The target is a DUF3606 domain-containing protein from Brevundimonas.

Target sequence: MNQALWVHTADRIMKRDWCIGTADAGVSPEQLERAWRDGETPEAFVTWFAQKYDLIRFDPNPYRPSKA

Starting antibody Fv, with heavy and light chains each numbered sequentially: VH: QVQLVESGGGVVRPGRSLRLSCAASGFTISSLGMNWVRQAPGKGLEWVAYIADIPSVKYYRDSVKGRFTISRDDSKNTLYLQMNSLRTEDTAVYYCARFPEVPKFSNNEDLLTAVWGLGTTVTVSS VL: DIVMTQSPLSLSVTPGEPASISCRSSQSLQNSLGINLLDWYLQKPGHSPQLLIYLASNRASGVPDRFSGSGSGTEYTLKISRVEAEDVGVYYCMQSWMPPVTFGQGTKLEIK

Computed backbone of the complex, before any changes:
């Protein structure tokens, strides 16, 4: 996967799952470049980042009971 | 009180397997990223593996990829490390650990702490 | 991997005197919001590591105020204003800016 597609995919997954883009969440361009160079998948990296920053995962049905 | 307790260490020959367990008490691991860290005798700390709250998301140090598998059973509040094809270089005390997180969008101050287990010793020798 | 380099690797300090330990990273540990993903641990003899400083400059709960952290980017410093006998052990910096997580080599602190 080329770098431009990789970065776009990471940004799309983060917006989809955490309602925030990589830049606004604090992911630096250097972090994105390194994750791509290291052969990480876009999903694995943004999930690690979201966990490290305790981002709230998007719930498309907010009326469901929250996780206990 | 908050505690992590490792078990499953032992003395084995190269090429054999061991499974380490890490039981958490006083807090729930189900929403946390968890880590294994090791320390060879007389040496520094060396990170081994990470698993996210989503168990399919895992990271390994290069020297253990393909040999070690981190996993979790949140219903038992327990973290695991399956260690296959053990080498003498894997000889160490193994700790499980929670590292501090950055709660940018939450007020959970409990994430600003670290918890380390007591360690379990793995010795790989012929 | 991000290489973390500590100096000195060993120091011997008279009780009541200050100590300073530096940690240099091979890449910036600062995210785009200015947060530095650098933590400091102390491992006392025979014990598990304990957190001293998180995010470069914040003292962990229960850590005496004689410990302070500073720095940003690639250069970080842990200072002990007045070393006590209980401060003996090995000090590690750790980065969690990106996986894989990496530690410095450790700095052994001894009392003269």
């Amino acid at each position: 996967m080329n770098q431009a597609l990789w970065v776009h995919t990471a940004d799309r997954i983060m917006k989809r799952d955490w309602c925030i883009g990589t830049a606004d969440a604090g992911v630096s361009p250097e972090q994105l470049e390194r994750a791509w160079r290291d052969g990480e998948t876009p999903e694995a990296f943004v999930t690690w980042f979201a966990q490290k920053y305790d981002l709230i995962r998007f719930d498309p049905n907010p009326y469901r009971p929250s996780k206990a | 009180q908050v505690q992590l307790v490792e078990s499953g260490g032992g003395v084995v020959r190269p090429g054999r397997s061991l499974r380490l367990s890490c039981a958490a008490s006083g807090f729930t691991i189900s929403s946390l990223g968890m880590n294994w860290v090791r320390q060879a005798p007389g040496k520094g700390l060396e990170w081994v593996a990470y698993i996210a709250d989503i168990p399919s998301v895992k990271y390994y140090r290069d020297s253990v990829k393909g040999r070690f598998t981190i996993s979790r059973d949140d219903s038992k509040n327990t973290l695991y490390l399956q260690m296959n094809s053990l080498r003498t270089e894997d000889t160490a005390v193994y700790y499980c650990a929670r590292f501090p997180e950055v709660p940018k969008f939450s007020n959970n101050e409990d994430l600003l702490t670290a918890v380390w287990g007591l360690g379990t010793t793995v010795t790989v020798s012929s | 991997d991000i290489v973390m380099t500590q100096s000195p690797l060993s120091l011997s300090v008279t009780p009541g005197e200050p100590a300073s330990i530096s940690c240099r990273s091979s890449q910036s540990l600062q995210n785009s919001l200015g947060i530095n993903l650098l933590d400091w641990y102390l491992q006392k003899p025979g014990h598990s590591p304990q957190l001293l400083i998180y995010l470069a400059s914040n003292r962990a709960s229960g850590v005496p105020d004689r410990f302070s952290g500073s720095g940003s980017g690639t250069e970080y410093t842990l200072k002990i204003s007045r070393v006590e006998a209980e401060d003996v052990g090995v000090y590690y910096c750790m980065q969690s800016w990106m996986p894989p997580v990496t530690f410095g080599q450790g700095t052994k602190l001894e009392i003269k």

All structures and binding outcomes here are computed predictions, not laboratory measurements.

## Candidate 1: light Pro99

The starting design is the first baseline, and its light Pro99 rests against target Trp48. If you change proline 99 to isoleucine, predicted binding goes down. The variant has no reliably modelled pose, but the rigid proline ring may help shape this loop against the tryptophan.

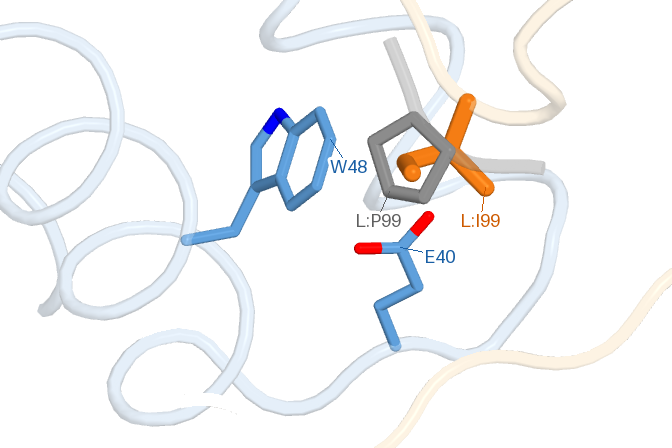
Light proline 99 to isoleucine near target Glu40 and Trp48, with the old side chain gray, the new one orange and target residues blue. Each close-up shows one of several predicted models, with close polar atoms joined by dashes; the text goes by what most predictions agree on, which may be fewer bonds.

## Candidate 2: light Ser96

Light Ser96 hydrogen-bonds to target Lys52. If the edit serine 96 to asparagine is made, the antibody is expected to bind worse. Its placement on the target becomes uncertain. Asparagine can also form hydrogen bonds, so its extra bulk may be the difficulty.

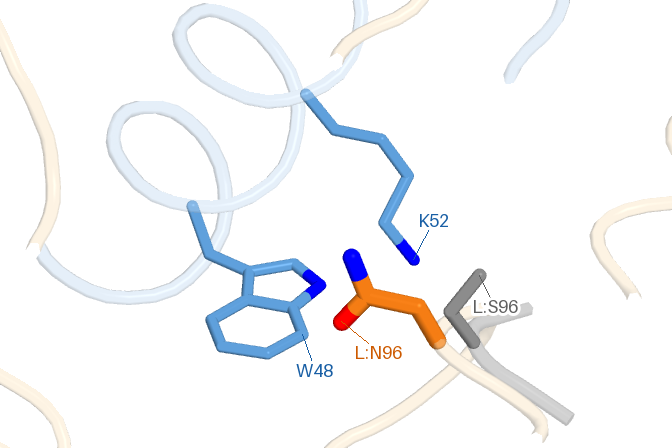
Light serine 96 to asparagine, with target Trp48 and Lys52.

## Candidate 3: heavy Ser106

Heavy Ser106 hydrogen-bonds to target Asp54. Modelling serine 106 to tyrosine suggests unchanged binding, and serine stays. The tyrosine finds no lasting contact, which implies that the original bond contributes little.

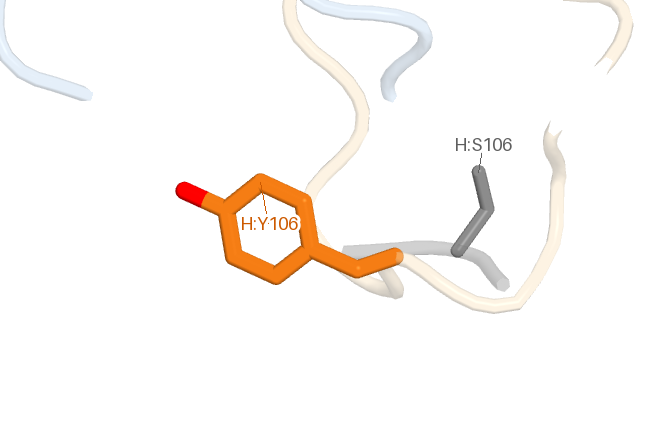
Heavy serine 106 to tyrosine, with the old binder laid onto the new pose and no target residue close enough to draw.

## Candidate 4: light Ser32

Light Ser32 lies against target Gly26 and Ser28, bonding to the Gly26 backbone through both its own backbone and its side chain. After the edit serine 32 to glycine, predicted affinity is higher, and this becomes the baseline.

Only the bond between backbones survives, and light Leu37 loses contact with target Tyr53. Lost contacts do not explain a gain, though glycine's flexibility may let the two loops meet with less strain.

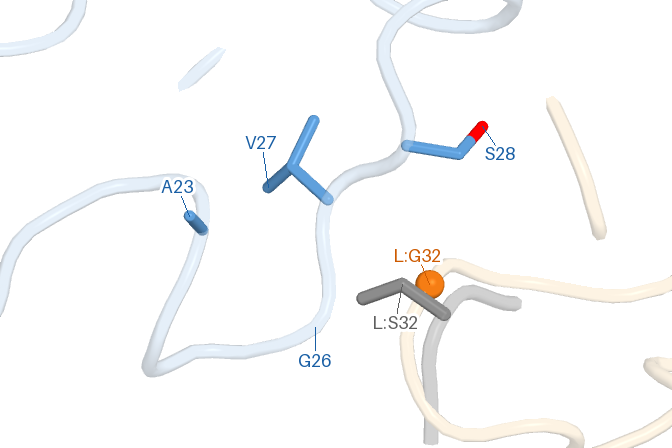
Light serine 32 to glycine, with target Ala23, Gly26, Val27 and Ser28.

## Candidate 5: light Leu37

Light Leu37 now sits against target Lys52. Predicted affinity for the leucine 37 to methionine variant goes down. No dependable pose emerges; possibly the branched leucine fits beside the lysine better than a longer, more flexible chain.

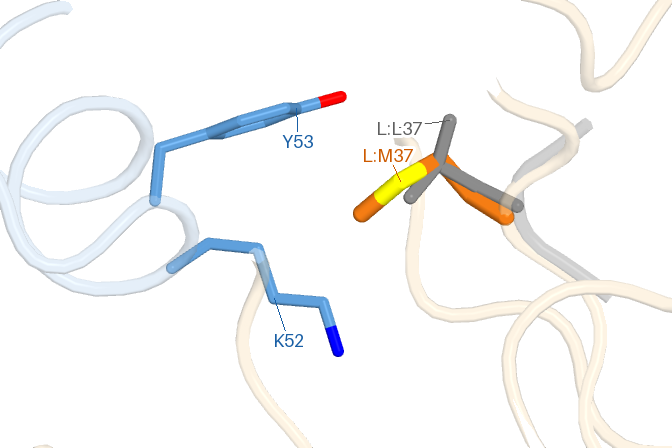
Light leucine 37 to methionine, laid onto the earlier design's pose, with target Lys52 and Tyr53.

## Candidate 6: light Asp39

Light Asp39 only grazes target Lys52. Changing aspartate 39 to serine yields an antibody predicted to grip less firmly than the baseline. The pose is too uncertain to read, but a negative charge near the lysine could matter even with little direct contact.

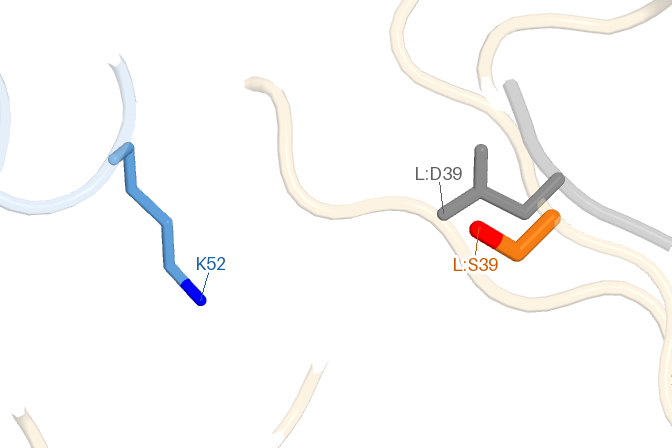
Light aspartate 39 to serine, with target Lys52.

## Candidate 7: light Asn31

Light Asn31 hydrogen-bonds to target Tyr53. If you change asparagine 31 to aspartate, predicted binding rises sharply, and the edit joins light Gly32 in the baseline.

Aspartate keeps the bond and also presses against the tyrosine. Elsewhere, heavy Ile54 gains contact with target Thr47 and heavy Phe105 with target Ala25, while heavy Asp53 loses its salt bridge to target Arg57. A carboxylate probably accepts a stronger hydrogen bond from the tyrosine hydroxyl than an amide does, although the wider shifts may contribute.

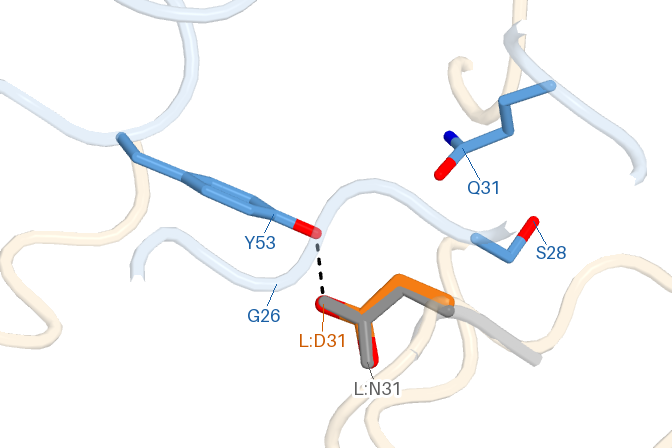
Light asparagine 31 to aspartate, with target Gly26, Ser28, Gln31 and Tyr53.

## Candidate 8: heavy Ile54

Heavy Ile54 touches target Thr47 and Arg57. If the edit isoleucine 54 to threonine is made, the antibody is expected to bind about equally well, so isoleucine stays.

Threonine trades that packing for a hydrogen bond to target Arg57. The heavy Asp53 salt bridge returns, while heavy Val102 loses contact with target Tyr53. These changes plausibly cancel.

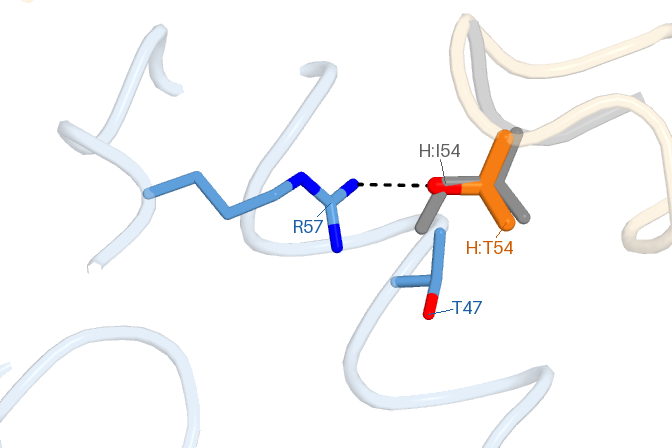
Heavy isoleucine 54 to threonine, with target Thr47 and Arg57.

## Candidate 9: light Met98

Light Met98 nestles among target Gln31, Arg34, Ala35 and Phe45. Modelling methionine 98 to threonine suggests poorer binding.

Threonine merely brushes target Arg34, Glu40 and Trp48, and a new contact between light Trp97 and target Arg34 does not make up the difference. A short, polar side chain probably cannot fill the space between these helices.

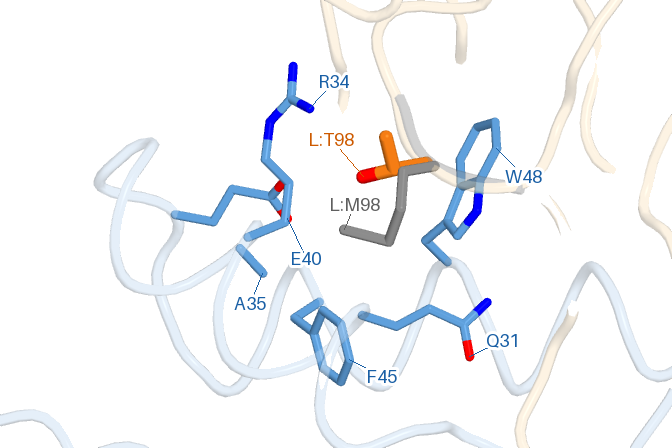
Light methionine 98 to threonine, with target Gln31, Arg34, Ala35, Glu40, Phe45 and Trp48.

## Candidate 10: light Leu33

Light Leu33 leans on target Gly26. After the edit leucine 33 to tyrosine, computed affinity is about the same, and the baseline stands. Tyrosine keeps the contact and adds a hydrogen bond to the backbone of target Asp24, which may do little more than replace a bond to water.

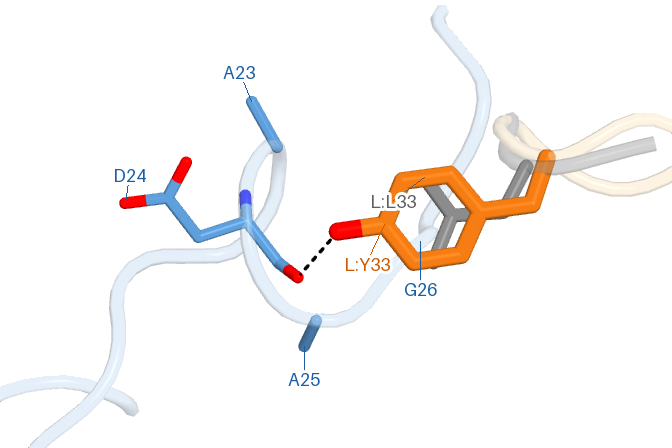
Light leucine 33 to tyrosine, with target Ala23, Asp24, Ala25 and Gly26.

## Candidate 11: heavy Ile54

Heavy Ile54 still contacts target Thr47 and Arg57. Predicted affinity for the isoleucine 54 to leucine variant stays about the same, and the edit is not kept. Leucine holds only the Thr47 contact. Together with the threonine result, this suggests a tolerant position.

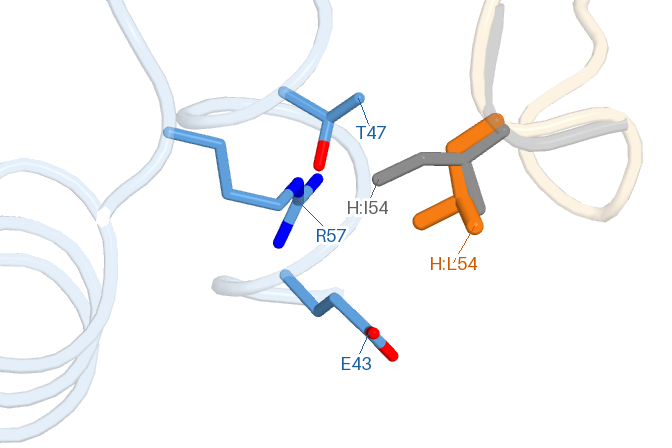
Heavy isoleucine 54 to leucine, with target Glu43, Thr47 and Arg57.

## Candidate 12: light Trp97

Light Trp97 covers target Glu30 and Gln31, and its backbone bonds to the latter. Changing tryptophan 97 to phenylalanine yields a weaker predicted grip than the baseline's.

Phenylalanine keeps both interactions with target Gln31 but loses Glu30, while light Leu37 gains contact with target Lys52. The smaller ring likely covers too little of the helix.

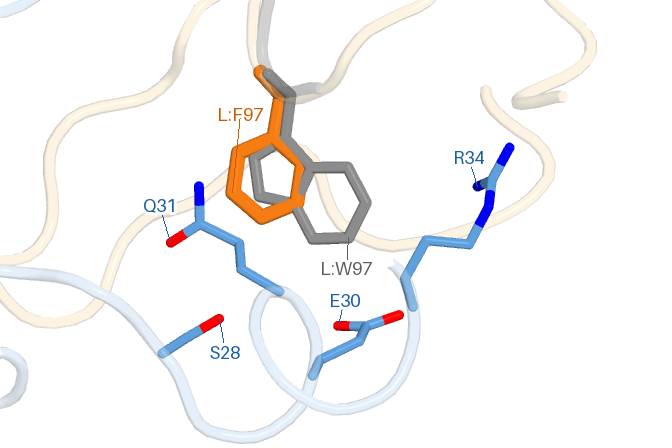
Light tryptophan 97 to phenylalanine, with target Ser28, Glu30, Gln31 and Arg34.

## Candidate 13: light Pro100

Light Pro100 has no persistent contact with the target. If you change proline 100 to arginine, predicted binding goes up greatly, and the edit enters the baseline.

Arginine has no persistent contact either, but the interface shifts. Target Gln51 now bonds to heavy Tyr50 and the backbone of heavy Gly33, leaving the backbones of heavy Ser31 and Asp53. Light Trp97 reaches target Arg34, and heavy Tyr59 leaves target Trp48. The effect appears indirect, perhaps through loop shape or the pairing of the chains, and the contacts do not settle the cause.

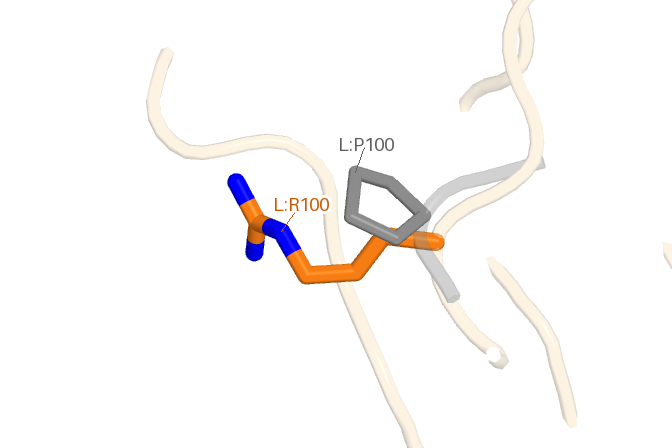
Light proline 100 to arginine, with no target residue close enough to draw.

## Candidate 14: heavy Ser31

Heavy Ser31 now only skims target Gln51. If the edit serine 31 to glycine is made, the antibody is predicted to bind about as well, so serine stays. Glycine's contact is similarly faint, and the backbone of light Asp1 loses its bond to target Arg34. Neither that bond nor the serine side chain seems essential.

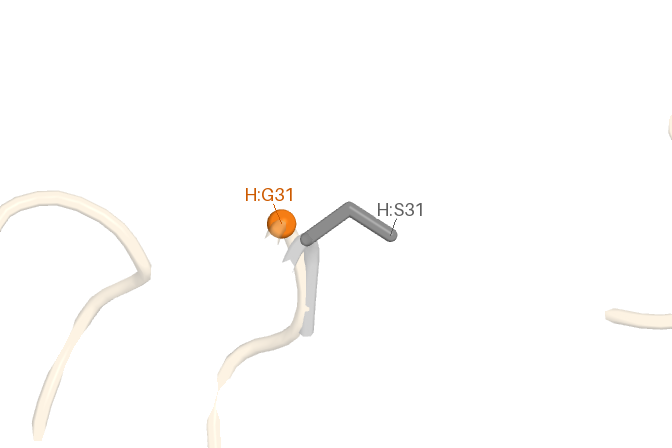
Heavy serine 31 to glycine, with no target residue near enough to show.

## Candidate 15: light Ser96

Light Ser96 retains its hydrogen bond to target Lys52. Modelling serine 96 to tyrosine suggests poorer binding.

Tyrosine lies against the lysine without bonding to it. Heavy Val102 loses its packing against the same lysine, and light Asp1 its bond to target Arg34. Since asparagine also fares worse, this site probably favors a small side chain with a well-placed hydroxyl.

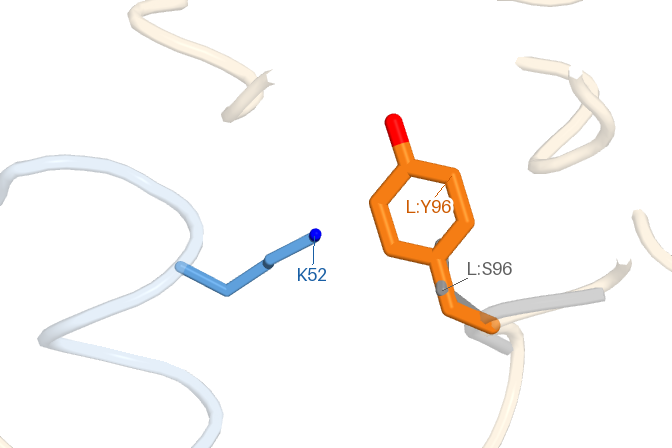
Light serine 96 to tyrosine, with target Lys52.

## Candidate 16: heavy Gly33

The backbone of heavy Gly33 hydrogen-bonds to target Gln51. After the edit glycine 33 to threonine, predicted affinity is lower.

Threonine touches the glutamine, but the backbone bond disappears, as do the glutamine's bonds to heavy Tyr50 and Glu101. Heavy Ile54 also leaves target Thr47, while light Asp31 regains packing against target Tyr53. The added side chain likely crowds the glutamine away from its partners.

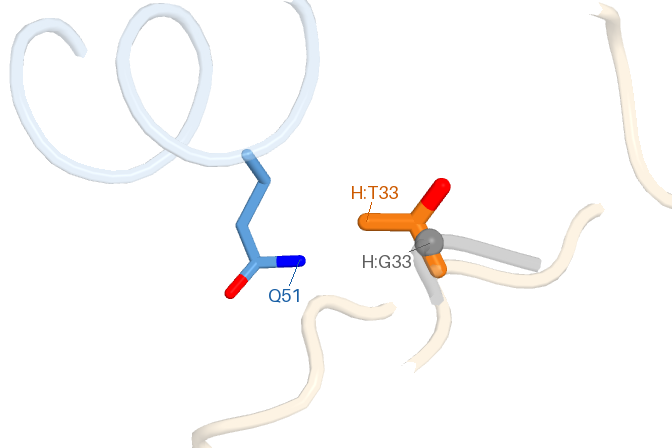
Heavy glycine 33 to threonine, with target Gln51.

## The resulting design

The best design carries three light-chain edits: asparagine 31 to aspartate, serine 32 to glycine and proline 100 to arginine. Its predicted binding is far better than the start's, and its interface is modelled with confidence.

Final sequence: VH: QVQLVESGGGVVRPGRSLRLSCAASGFTISSLGMNWVRQAPGKGLEWVAYIADIPSVKYYRDSVKGRFTISRDDSKNTLYLQMNSLRTEDTAVYYCARFPEVPKFSNNEDLLTAVWGLGTTVTVSS VL: DIVMTQSPLSLSVTPGEPASISCRSSQSLQDGLGINLLDWYLQKPGHSPQLLIYLASNRASGVPDRFSGSGSGTEYTLKISRVEAEDVGVYYCMQSWMPRVTFGQGTKLEIK

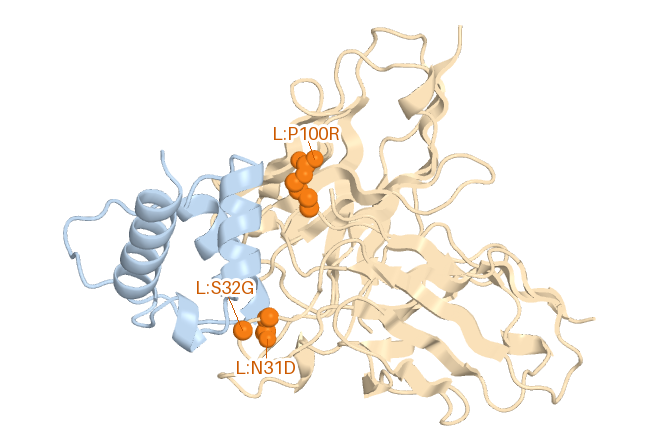
The whole final complex, with the target pale blue, the binder pale orange and side chains that differ from the start as orange spheres.

Against the target's helices, the predictions favor a third light-chain binding loop with a small hydroxyl at 96 for target Lys52, a broad aromatic ring at 97 over target Glu30 and Gln31, a long hydrophobic chain at 98 reaching target Ala35 and Phe45, and proline at 99 against target Trp48. Arginine is preferred to proline at light 100, apparently indirectly.

They also favor aspartate at light 31 for target Tyr53, glycine at light 32 beside target Gly26, and light Leu37 and Asp39 near target Lys52. Glycine at heavy 33 appears to leave room for the hydrogen bonds around target Gln51.

Heavy 31, 54 and 106 and light 33 tolerate the edits tried, without predicted gain. The changes to avoid, on these predictions, are adding bulk at light 96 or heavy 33, shrinking light 97 or 98, replacing light Pro99 or Leu37, and removing the charge at light 39.